Q: The target is a YokE-like PH domain-containing protein from Pedobacter.

Target sequence: MPISQHGKFVRVQNTFIKIDSIIMVRPKDLVQYDHEDRILSKDFLEIHIYTMKGSFPFLFQEFEQRDLALEKLLTILSEL

Starting minibinder: MSEEEKKEAEIEKRMEKELKKMKAKGLVKELEYERDKKTGAVDVVFVFFKTEKALDDFEKFFKKLLAEF

Predicted starting complex, target first:
């Protein structure tokens, strides 16, 4: 279960994070370039969560999984 | 201090106590919090658990804690 809310906290994988401490959440697809500045397109499917005490990359296996988790996380954040 | 703020402060206090106990047992890899120097209040920022089972156990504790308030 990738994302769940528990009061003022959210669980993301093995991490329990206070929602109010989250500064920013970004999806990230790492794009690699060759020496000719062409995109090699090697996707690391991540959600980055930034807090006042640090940032966390959370890896996903597939785009759909990452996008669903991001949607749920953003919904949780907007309800506060 | 409002009643809601008192509930949240007590929840954070009990949460911190349990997390420190779990960290002493090696079940928490990282625990980050802020302490308000003026009030001494604790604000847990995040917890990174060593295993999924450790988080599941804490989650059960936390659900029960929230139900008290």
């Amino acid at each position: 279960m990738p994302i769940s809310q528990h009061g003022k906290f959210v669980r993301v994988q093995n991490t329990f994070i206070k929602i109010d401490s989250i500064i920013m959440v970004r999806p990230k697809d790492l794009v690699q370039y060759d020496h000719e500045d062409r995109i090699l397109s090697k996707d690391f499917l991540e959600i980055h969560i930034y807090t006042m005490k640090g940032s966390f990359p959370f890896l996903f296996q597939e785009f759909e999984q990452r996008d669903l988790a991001l949607e749920k996380l953003l919904t949780i954040l907007s309800e506060l | 201090m409002s009643e809601e703020e008192k509930k949240e402060a007590e929840i954070e206090k009990r949460m911190e106590k349990e997390l420190k106990k779990m960290k002493a047992k090696g079940l928490v890899k990282e625990l980050e919090y802020e302490r308000d120097k003026k009030t001494g209040a604790v604000d847990v920022v995040f917890v990174f658990f060593k295993t999924e089972k450790a988080l599941d156990d804490f989650e059960k504790f936390f659900k029960k804690l929230l139900a008290e308030f």

All structures and binding outcomes here are computed predictions, not measurements.

How does the first trial go, with F to L at position 62 in the binder's second helix?

A: It scores far below the start. The phenylalanine ring rests against target H6, F9 and F16. With leucine the binder cannot be placed reliably, so it is only an inference that this design depends on the ring's broad surface.

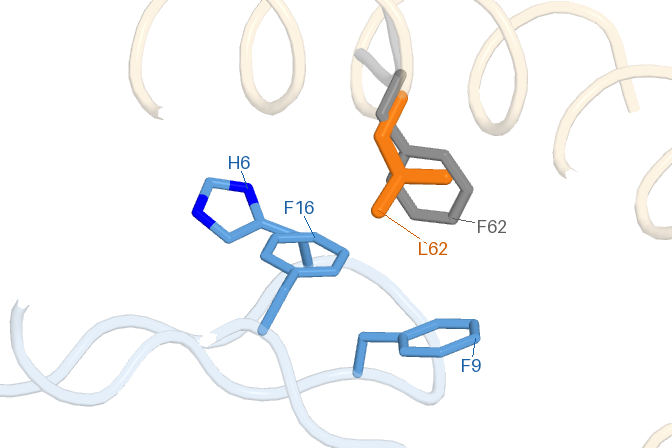
F to L at position 62, overlaid on the earlier pose, with the old side chain gray, the new one orange and target H6, F9 and F16 blue. Only one of the repeated predictions is pictured each time, with dashes for its possible hydrogen bonds; the text follows the consensus of the predictions, so the two can differ.

Q: What about V to I at position 44, in the second strand?

A: This is a better predicted binder and becomes the best design so far. Both side chains meet target F9. Isoleucine keeps the branched shape that suits a strand, and its extra carbon may fit the ring more snugly.

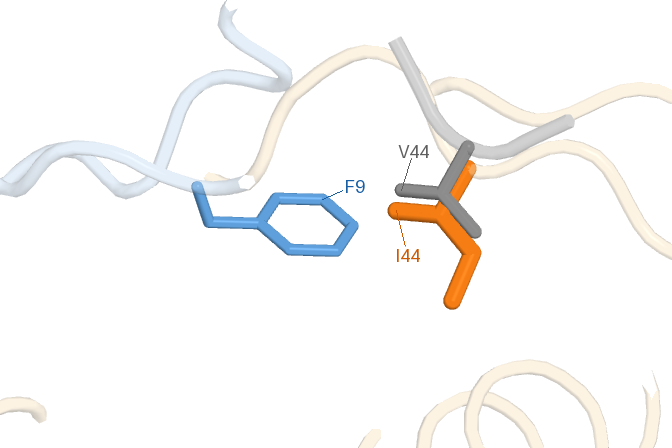
V to I at position 44, beside target F9.

Q: And F to L at position 49, along the same strand?

A: It is predicted to be severely damaging. Binder F49 makes a backbone hydrogen bond with target N14, while the variant has no dependable placement. Leucine could form the same bond, so the ring may be needed to hold the strand in position.

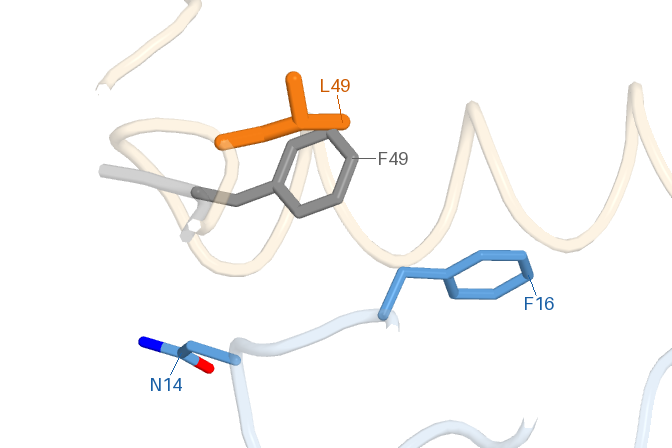
F to L at position 49, overlaid on the earlier pose near target N14 and F16.

Q: How does K to S at position 63, in the second helix, fare?

A: It scores level with the best design so far, and like any tie it is not carried forward. Lysine only grazes target H6 and serine makes no lasting contact, so there seems little to lose.

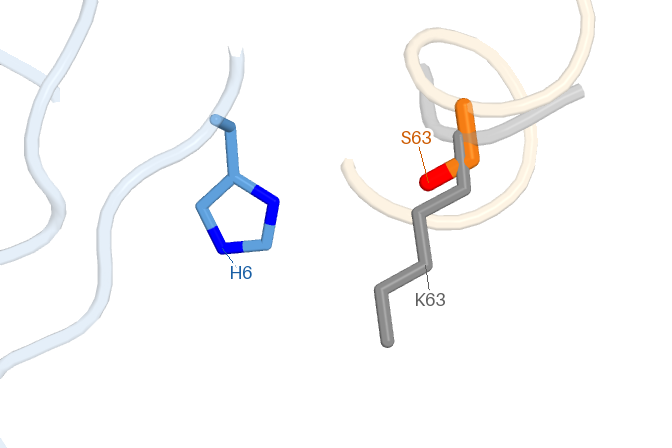
K to S at position 63, near target H6.

Q: Back on the second strand, what does I to Y at position 44 do?

A: It is predicted to be tolerated, without gain. Isoleucine touches target F9, whereas tyrosine lies against target S21, T51, M52 and K53. Among other shifts, binder V45 takes up contact with F9, binder V42 gains a backbone hydrogen bond to target K18, and binder D43 loses its salt bridge to that lysine. The gains and losses may cancel.

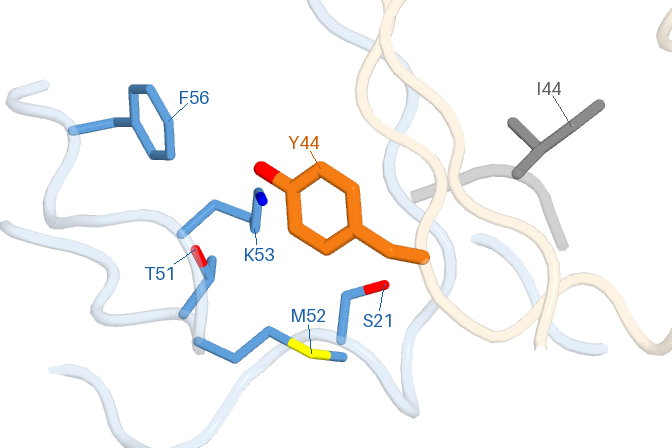
I to Y at position 44, with the old binder overlaid on the new pose, near target S21, T51, M52, K53 and F56.

Q: What about L to A at position 55, in the second helix?

A: This substitution is predicted to be advantageous and is kept alongside I44. Leucine touches target R11, N14 and T15, while alanine reaches only N14. Binder F49 and E59 now settle against target F16, although binder M15 leaves it, E52 loses its salt bridge to target R11, and E59 its hydrogen bond to target H6. The smaller side chain may let the helix sit more comfortably.

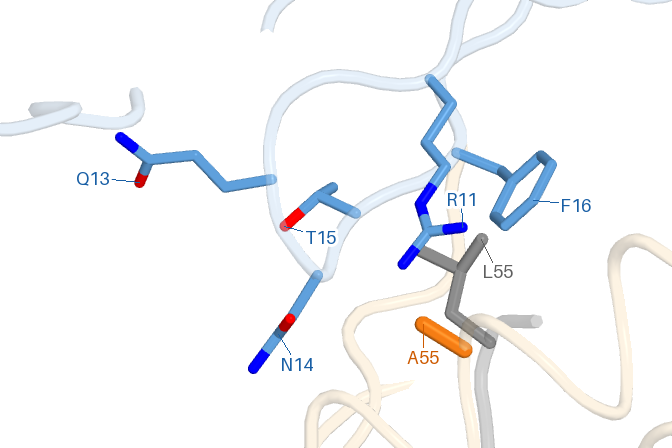
L to A at position 55, near target R11, N14, T15 and F16.

Q: And T to S at position 51, in the loop before that helix?

A: The prediction hardly moves. Both residues just brush target N14, so threonine's extra methyl group appears dispensable.

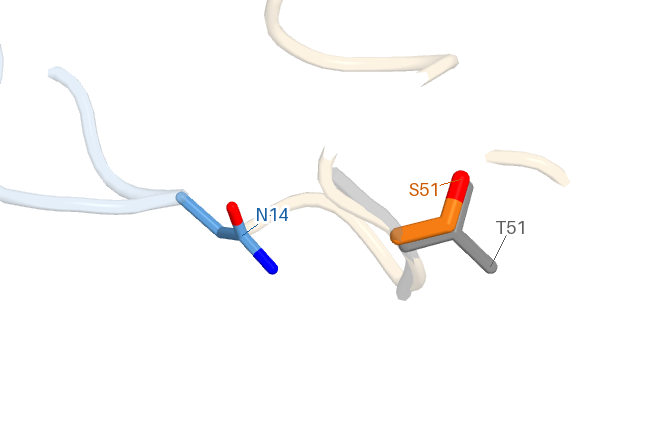
T to S at position 51, near target N14.

Q: What happens with E to K at position 34, in the first strand?

A: It scores about the same. A salt bridge with target K53 gives way to two neighboring positive charges. That would usually be unfavorable, and the contacts do not explain why it is tolerated.

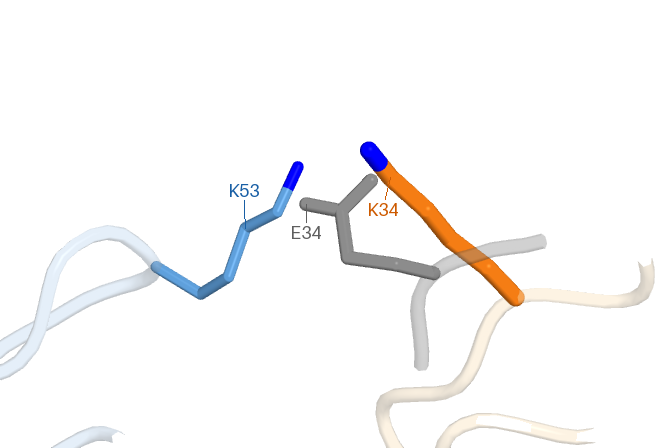
E to K at position 34, beside target K53.

Q: How about F to W at position 46, in the second strand?

A: It is neither a better nor a poorer predicted binder. Tryptophan stays against target I17 and F56 but loses target K53. Either ring seems to cover this hydrophobic patch adequately.

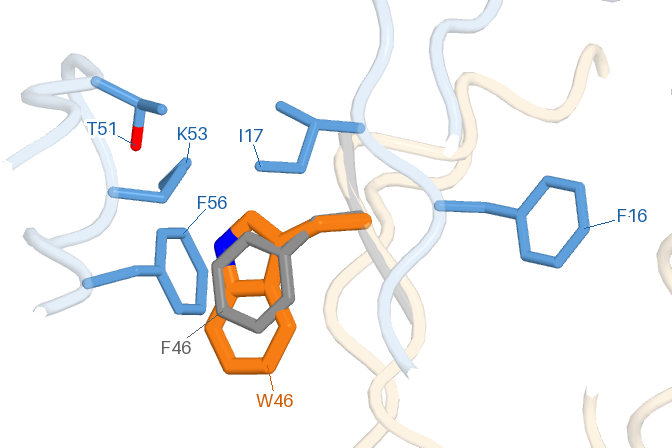
F to W at position 46, near target I17, K53 and F56.

Q: And D to N at position 56, in the second helix?

A: The substitution is predicted to be neutral. The salt bridge with target R11 becomes a hydrogen bond, which suggests that an uncharged polar partner is enough here.

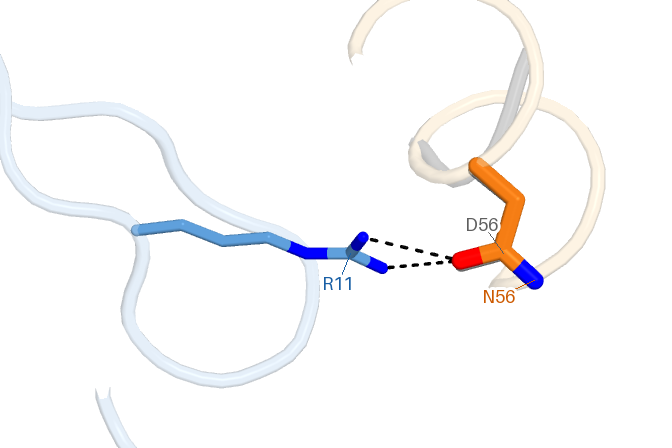
D to N at position 56, beside target R11.

Q: What does V to F at position 45, in the second strand, do?

A: It scores above the best design so far and is carried forward with I44 and A55. Both residues hydrogen bond to the backbone of target K18 and lean on target K53, while binder E34 now keeps only its salt bridge to K53. The ring may cover that lysine's hydrocarbon stem better, though no new contact accounts for the gain.

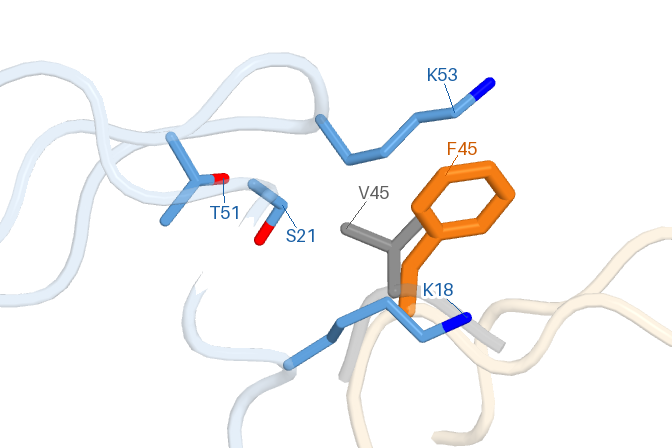
V to F at position 45, near target K18, S21, T51 and K53.

Q: What about K to L at position 13, in the first helix?

A: Predicted binding is essentially unchanged. Neither side chain stays in contact with the target.

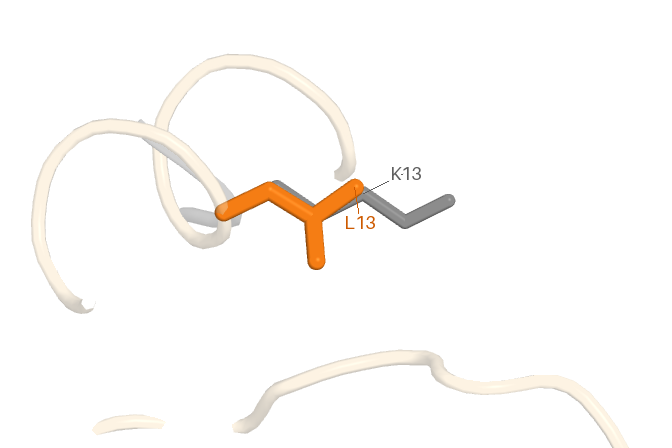
K to L at position 13, with no target residue close enough to draw.

Q: How does F to L at position 62 fare in the current design?

A: This time it is predicted to be tolerated, though F62 stays. Phenylalanine touches target H6 and F9, leucine touches H6 and F16, and binder E59 regains its hydrogen bond to H6. The substitutions kept since the first trial may together make the interface less reliant on this ring.

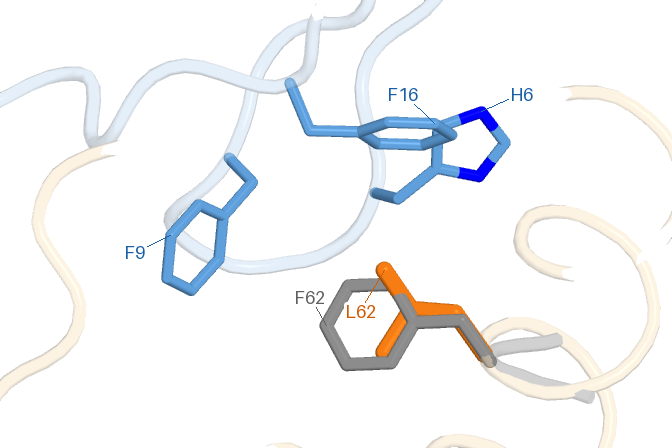
F to L at position 62, near target H6, F9 and F16.

Q: And F to E at position 48, in the second strand?

A: The two designs score alike. The ring lies against target N14, whereas glutamate only skims N14 and T15. Covering this polar spot with an aromatic group apparently adds little.

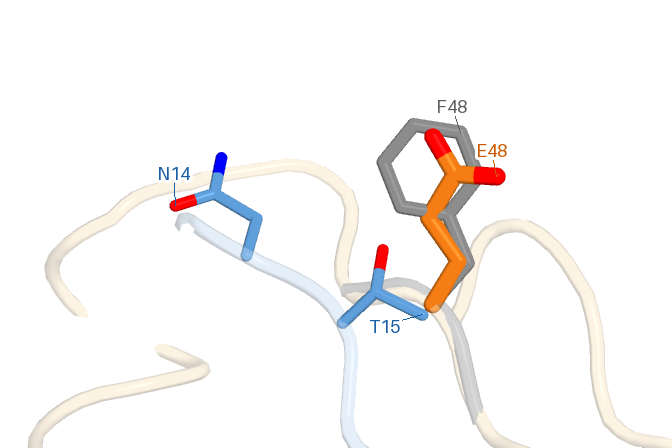
F to E at position 48, near target N14 and T15.

Q: What comes of E to D at position 34?

A: It is an equally good predicted binder. The shorter acid keeps the salt bridge with target K53, while binder F46 loses touch with that lysine. Since lysine is also tolerated at position 34, neither length nor charge looks decisive there.

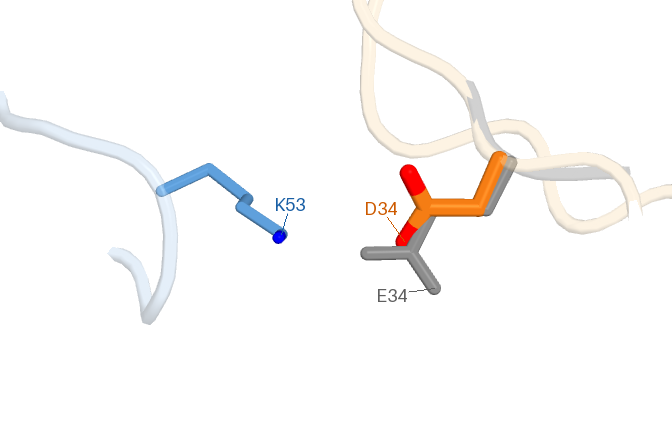
E to D at position 34, beside target K53.

Q: How about M to L at position 15, in the first helix?

A: It scores on a par with the best design so far. Either hydrophobic side chain rests on target F9. Binder E59, F62 and L66 gain contacts with target H6, F16 and G7 respectively, without a predicted benefit.

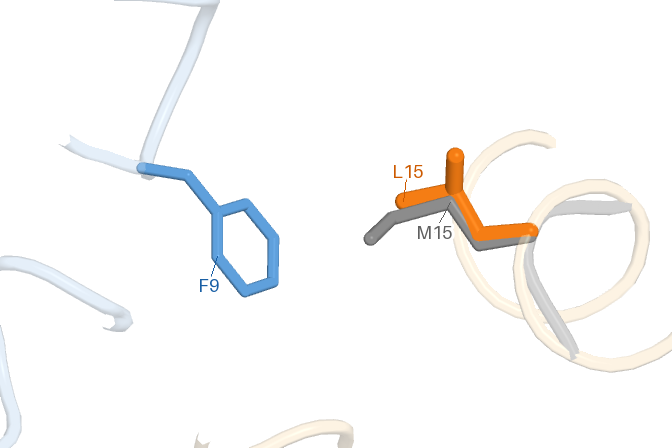
M to L at position 15, beside target F9.

Q: And D to Y at position 43, in the second strand?

A: It is predicted to be tolerated, with no advantage. Tyrosine lies along target K18 in place of the salt bridge, and binder I44 loses its backbone hydrogen bond to K18. The nonpolar contact may offset those losses.

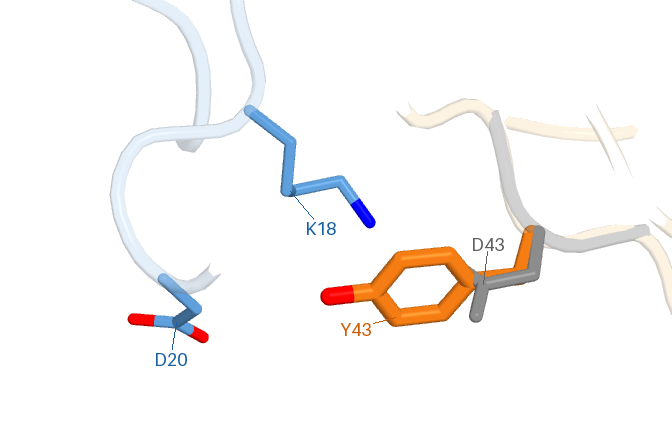
D to Y at position 43, near target K18 and D20.

Q: Which design is best overall?

A: The one combining V to I at position 44, L to A at position 55 and V to F at position 45. It scores far above the start, and its interface is modelled with confidence.

Final sequence: MSEEEKKEAEIEKRMEKELKKMKAKGLVKELEYERDKKTGAVDIFFVFFKTEKAADDFEKFFKKLLAEF

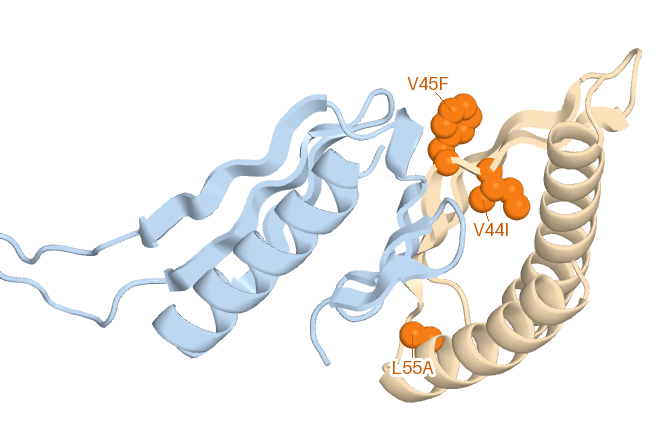
The final complex, with the target pale blue, the binder pale orange and the side chains that differ from the start as orange spheres.

Q: What does this target want from a binder?

A: The predictions favor a strand whose positions 45, 47 and 49 pair with the target backbone at K18, F16 and N14, supported by hydrophobic side chains. Isoleucine beats valine at position 44, against target F9, and tyrosine does as well through different contacts. Phenylalanine is preferred to valine at 45, against target K53, and either phenylalanine or tryptophan serves at 46, over target I17 and F56.

In the second helix they favor a small residue at 55, with hydrophobic residues at 58 and 62 covering target H6, F9 and F16. Binder acids meet target R11, K18 and K53, but those at 34, 43 and 56 can each be replaced at little predicted cost. The substitution to avoid is F to L at position 49. The same change at 62 is risky, since its predicted effect depends on the rest of the design.